# Swapping side chains on a minibinder for an OsmC family peroxiredoxin

The target is an OsmC family peroxiredoxin from Bacillaceae.

Target sequence: MLIASAAACYTSVLVSMIESRDLPVVDVAVDSEGLTSDDEFKIIHHPRIVLSEKATEKQIQSANRICAAADRGCTVANLLKKADVKIEVQGEIFTK

Starting binder: DSEMVLLLLRLTARDLKKDGEHEVAKLMRKVARRGRRVLKKNGSITMTDAAVLIFNVFEDDPKAFDKAMNKFIELQHKMFN

Predicted starting complex, target first:
Amino acid sequence: MLIASAAACYTSVLVSMIESRDLPVVDVAVDSEGLTSDDEFKIIHHPRIVLSEKATEKQIQSANRICAAADRGCTVANLLKKADVKIEVQGEIFTK
Amino acid sequence: DSEMVLLLLRLTARDLKKDGEHEVAKLMRKVARRGRRVLKKNGSITMTDAAVLIFNVFEDDPKAFDKAMNKFIELQHKMFN
């Protein structure tokens, strides 16, 4: 329902930011989950960015910043937050 | 609508200046100029494009990024009401 829309929006922004920085990406995947408890609704995004072994420390740091920044650039997320939905990002950066 | 996206970027810079954030506002005007160029080159500019531009200009200054992005989001909400 709304989780799929939030995940699609987050992923689109995430990929666009990765591309804008020319990061040496091997793979990108996002798994998102919705949690409901006592009138609270939370969405957690689990982005996984796999970079080339050639990735510099600066590029790895940029990938980490992108994980959080992509949520801020997601219009669906911003509307959900106005409706008191909590959104977390638990990103992981790997090298291969 | 591409012109609405560009308007949001310009209004963000204006409101940051009104808030006394003169250096952040100056950089946001740079973002707005880059946004016009994206429109000319690609034929359109989206809200995602705008967010990417803000991130690229402010990536190394998290406090300025937060100020710019918070104002952009605030104005976005006003536009949908």

All structures and changes in binding described here are computed predictions, not measurements.

## F55M

The binder's F55, on helix 3, rests against the target's M17, R65, I66 and A69. True or false: F55M is predicted to bind less tightly than the reference, our best design so far?

True, far less tightly. No reliable bound structure emerges, so we can only infer that flexible methionine replaces the broad, rigid ring poorly.

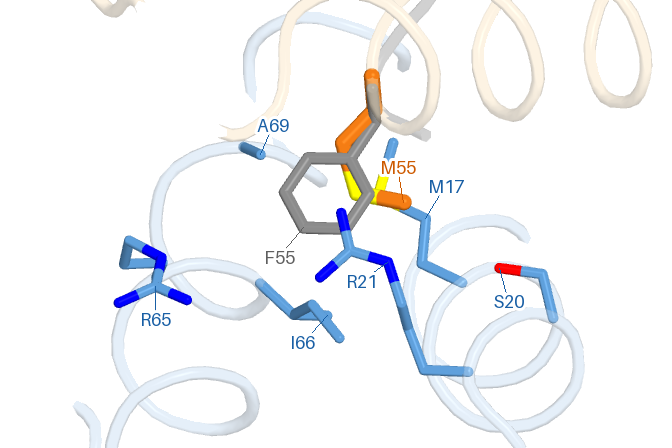
F55M is shown near M17, R65, I66 and A69, with the old side chain gray, the new one orange and target residues blue. Only one of the repeated predictions is pictured each time, with dashes for its possible hydrogen bonds; some don't hold up in repeat predictions, and the text doesn't count them.

## F55Y

If that same ring gained a hydroxyl through F55Y, would the modelled grip loosen?

Yes, it would. Tyrosine keeps the target's M17, I66 and A69 but trades R65 for R21, and the binder's E59 stops leaning on R65. This largely nonpolar site probably accommodates the hydroxyl badly.

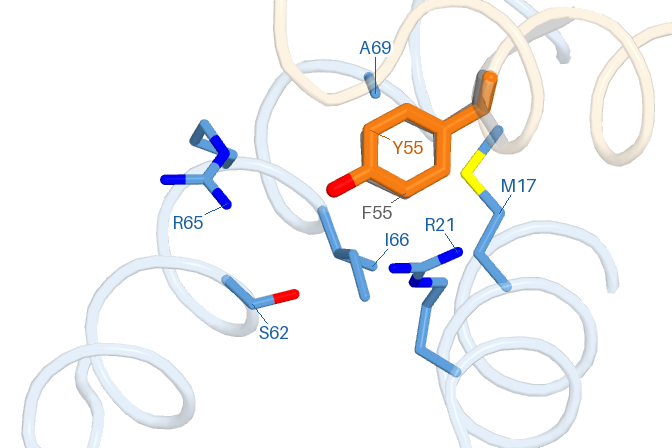
F55Y is shown with the target's M17, R21, R65, I66 and A69.

## V52S and N81Q

The binder's V52, on helix 3, lies against the target's S16 and M17, while its terminal N81 grazes K82. What would you expect V52S with N81Q to do to binding?

They are predicted to weaken it greatly. S52 hydrogen-bonds to S16 but loses M17, and Q81 finds no lasting partner. Lost nonpolar contact is the likelier cause, though neither swap is tested alone.

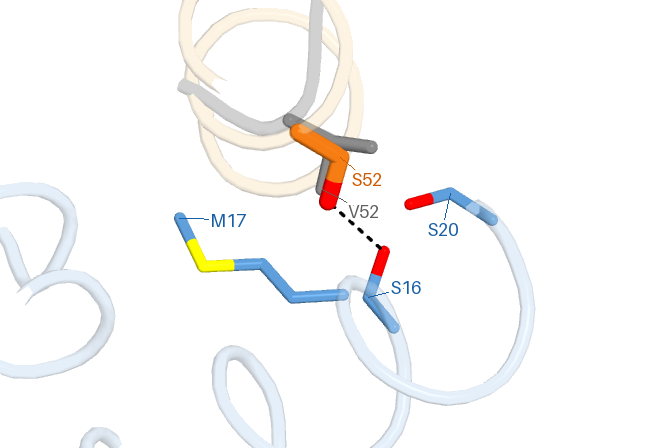
V52S is shown with the target's S16, M17 and S20.

## N56D

On binder helix 3, N56 hydrogen-bonds to the target's S20 and R21, also meeting R21 through a backbone bond and close packing. So if we introduce N56D, does predicted binding go down?

Yes, it drops. Aspartate keeps the S20 bond and forms a salt bridge with R21, but the backbone bond and packing disappear. The charge apparently cannot repay what the neutral amide provided.

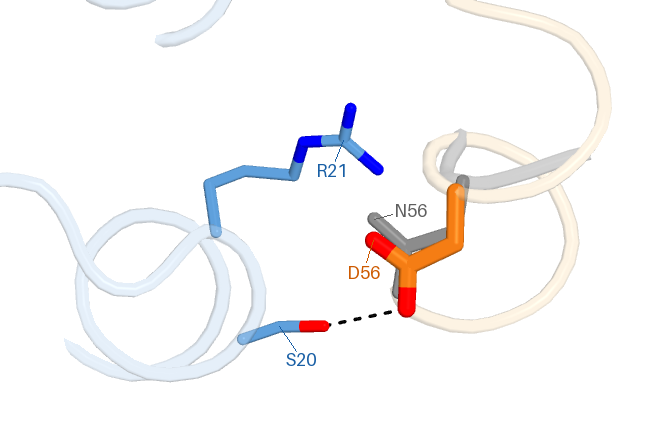
N56D is shown with the target's S20 and R21.

## E59W and N70D

The binder's loop residue E59 forms salt bridges with the target's R21 and R65 and a hydrogen bond with S62. On helix 4, N70 hydrogen-bonds to the target's R72. Would E59W with N70D bind better or worse than the reference?

Better, by prediction, and both swaps carry forward. W59 lies against R21, S62 and R65, with a backbone hydrogen bond to R65, while D70 forms a salt bridge with R72. The binder's V52 loses M17, and F55 loses R65. A ring spread along arginine side chains could help, as could the new charge pair; this trial cannot separate them.

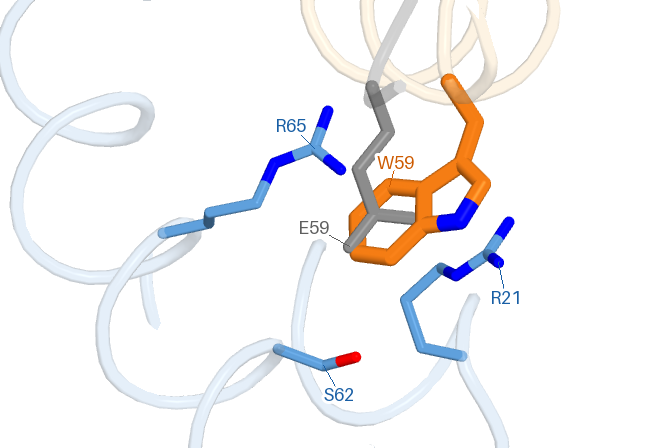
E59W is shown with the target's R21, S62 and R65.

## A51P, L53I and W59E

On binder helix 3, A51 sits against the target's G73, and L53 has no regular partner. W59 covers R21, S62 and R65. Judge A51P, L53I and W59E together: does computed binding drop?

Yes, it drops. P51 still meets G73, I53 stays unengaged, and E59 bridges to R21 but lacks the backbone bond to R65. The binder's V52 regains M17, while M47 loses T75. Proline may strain the helix, or the ring may be missed.

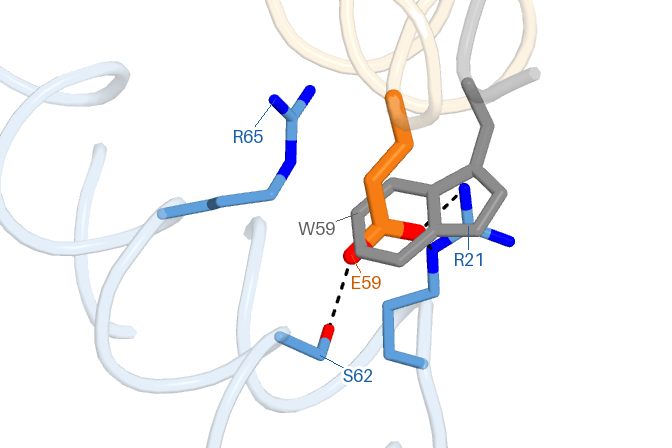
W59E is shown with the target's R21, S62 and R65.

## D70E and Q76H

On binder helix 4, D70 pairs with the target's R72, and Q76 brushes T75 and N78. True or false: D70E with Q76H is predicted to bind less tightly than the reference?

True. H76 settles against T75, and the binder's M69 gains the target's G73, but E70 hardly reaches R72. The longer acid may misplace its charge, though the histidine could also be responsible.

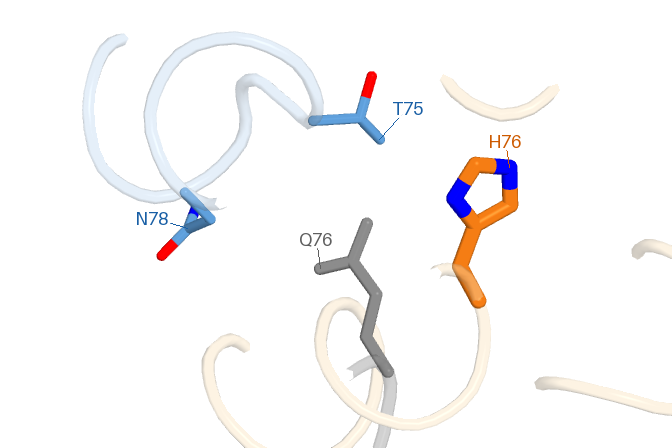
Q76H is shown with the target's T75 and N78.

## N56Q

The binder's N56 still hydrogen-bonds to the target's S20 and R21. If N56Q lengthened it by one carbon, would the modelled grip loosen?

Yes, severely. Glutamine merely rests against S20, with those hydrogen bonds gone. Taken with N56D, this suggests that the site needs both asparagine's length and its neutral amide.

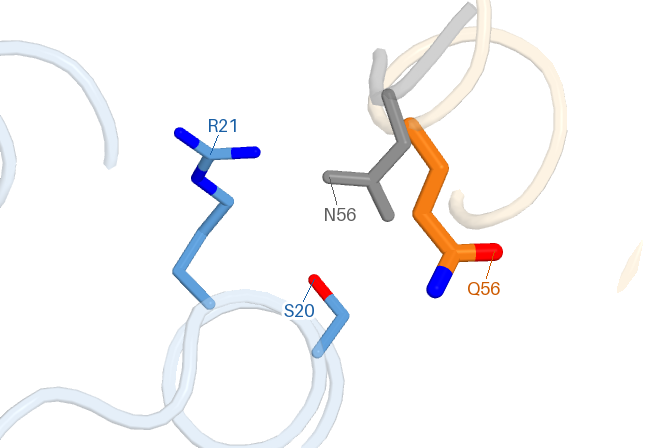
N56Q is shown with the target's S20 and R21.

## F55I

The binder's F55 now touches the target's M17, R21, I66 and A69. What would you expect F55I to do to binding?

The prediction is a large weakening. Isoleucine reaches only M17 and A69. The binder's W59 picks up I66 and V52 regains M17, but M47 loses T75. Being hydrophobic seems insufficient without the ring's size and shape.

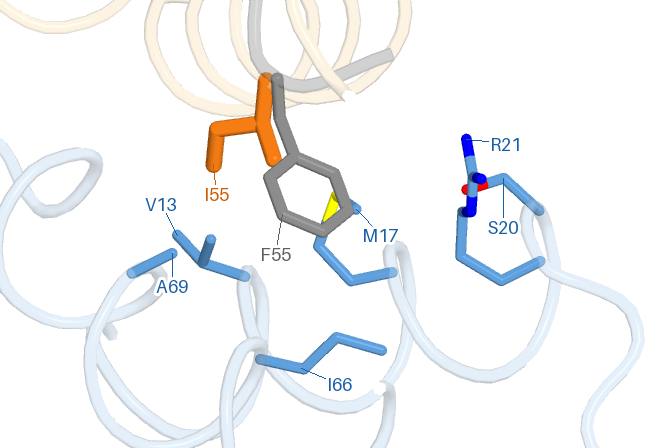
F55I is shown with the target's M17, R21, I66 and A69.

## F55A, D70N and Q76N

In the binder, F55 fills that same site, D70 pairs with the target's R72, and Q76 skims T75 and N78. So if we introduce F55A, D70N and Q76N, does predicted binding go down?

Yes, steeply, and the complex cannot be modelled with confidence. Removing the ring is the natural suspect, given the earlier swaps there, but the other changes may contribute.

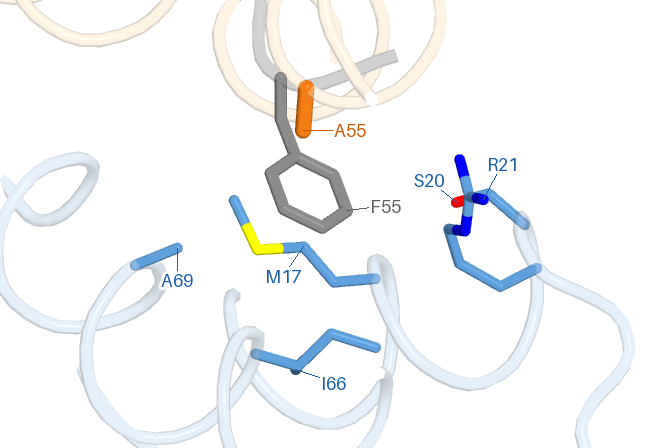
F55A is shown with the target's M17, R21, I66 and A69.

## N56Q, D70Y and H77D

The binder's N56 bonds to the target's S20 and R21, D70 pairs with R72, and H77, on helix 4, touches K82. Would N56Q, D70Y and H77D together bind better or worse than the reference?

Far worse, by prediction, with no trustworthy placement on the target. N56Q alone is already very costly, so we learn little about its companions.

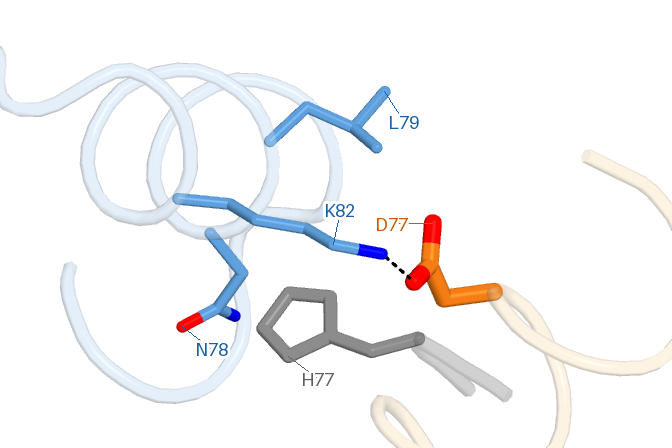
H77D is shown with the target's N78, L79 and K82.

## V52L and D70F

The binder's V52 touches the target's S16, and D70 holds R72. Judge V52L with D70F: does computed binding drop?

Yes, sharply. L52 reaches both S16 and M17, but F70 has no stable partner. The binder's M47 also loses T75, and T48 loses V13. Leucine may push helix 3 out of place, and the lost salt bridge may add to the cost.

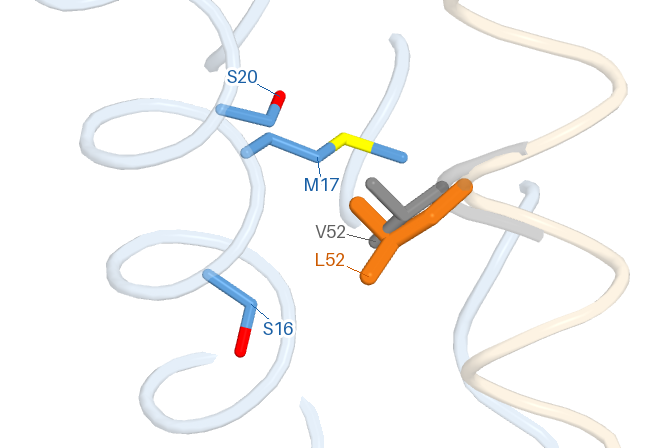
V52L is shown with the target's S16, M17 and S20.

## W59Y

The binder's W59 lies across the target's R21, S62 and R65. True or false: W59Y is predicted to bind less tightly than the reference?

False; it is predicted to bind more tightly and becomes the reference. Tyrosine keeps the arginine contacts and the backbone bond to R65, and adds a hydrogen bond to S62. It plausibly combines tryptophan's flat surface with the polar link that glutamate made.

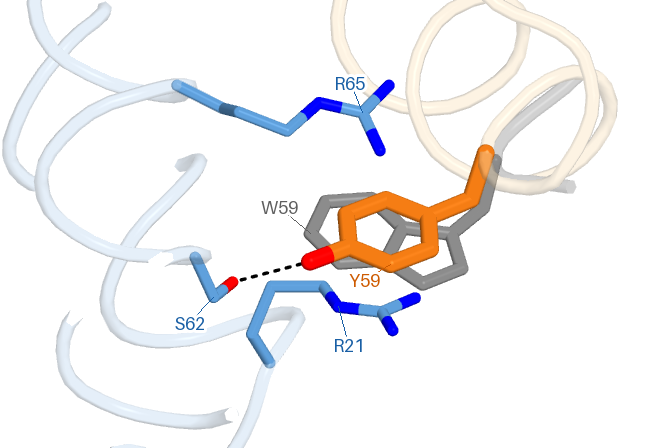
W59Y is shown with the target's R21, S62 and R65.

## M28Y, T48I and F72H

On binder helix 3, T48 touches the target's V13. The binder's M28, on helix 2, and F72, on helix 4, make no consistent target contact. If M28Y, T48I and F72H were made, would the modelled grip loosen?

No, it would tighten, and all three carry forward. I48 meets S12 as well as V13, while Y28 and H72 remain unengaged. Isoleucine's larger nonpolar surface may suit V13, but the other swaps could act through the binder's fold.

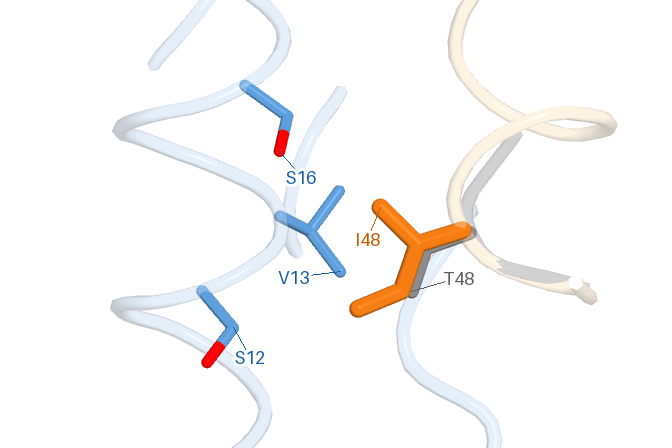
T48I is shown with the target's S12, V13 and S16.

## P62D

The binder's P62, on helix 4, only grazes the target's R65. What would you expect P62D to do to binding, if anything?

Next to nothing, the prediction says, so the reference stays. Aspartate does form a salt bridge with R65. Perhaps that attraction only just repays the water it displaces; the contacts alone cannot tell us.

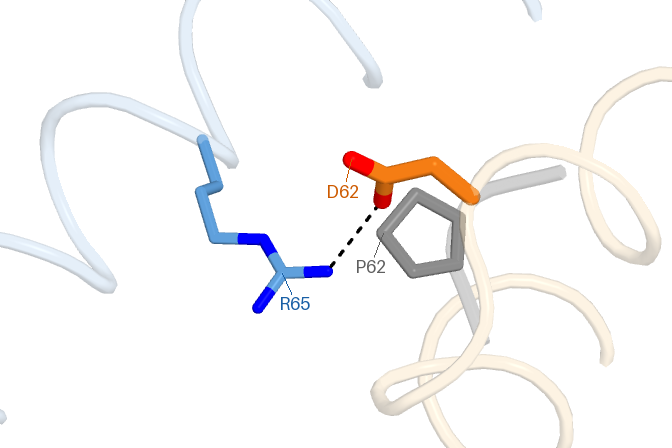
P62D is shown with the target's R65.

## H77S

The binder's H77 rests against the target's N78 and K82. So if we introduce H77S, does predicted binding go down?

No, it holds about steady, and the reference is unchanged. Serine gives up that packing and hydrogen-bonds to K82, apparently an even exchange.

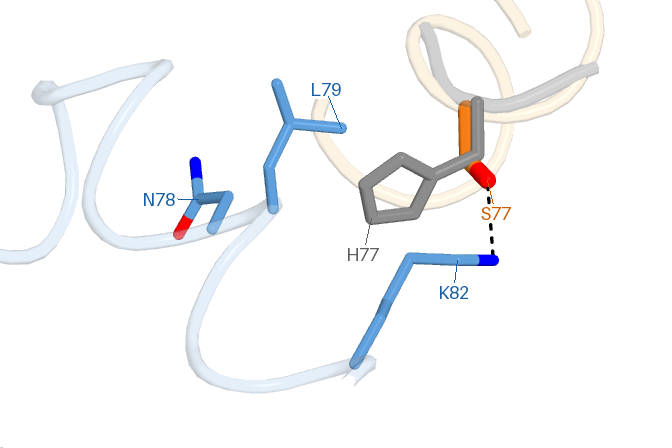
H77S is shown with the target's N78, L79 and K82.

## What does this target want from a binder?

The best design carries M28Y, T48I, E59Y, N70D and F72H. It is predicted to bind far better than the start, with a confidently modelled interface.

Final binder: DSEMVLLLLRLTARDLKKDGEHEVAKLYRKVARRGRRVLKKNGSITMIDAAVLIFNVFYDDPKAFDKAMDKHIELQHKMFN

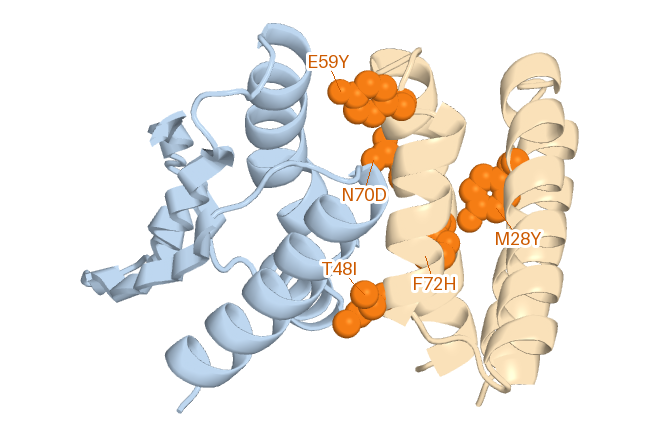
The whole final complex is shown with the target pale blue, the binder pale orange and the changed side chains as orange spheres.

The predictions favor keeping the binder's F55 against the target's M17, R21, I66 and A69, and N56 bonded to S20 and R21. Every replacement tried at either position lowers predicted binding. At binder position 59, they favor tyrosine, which lies along the target's R21 and R65 while bonding to S62.

With less certainty, because the swaps come in groups, they favor the binder's I48 beside the target's V13, V52 beside S16 and M17, and D70 paired with R72. The binder's D66 and M69 also engage R72, while its M47, A51, F65 and I73 meet the target's T75, G73, A69 and N78, respectively. Binder position 77 accepts histidine or serine.

The predictions argue against reshaping the ring at 55 or lengthening or charging the amide at 56, and more tentatively against proline in helix 3. They also discourage adding salt bridges for their own sake: D56 and D62 each reach a target arginine, yet neither improves computed binding.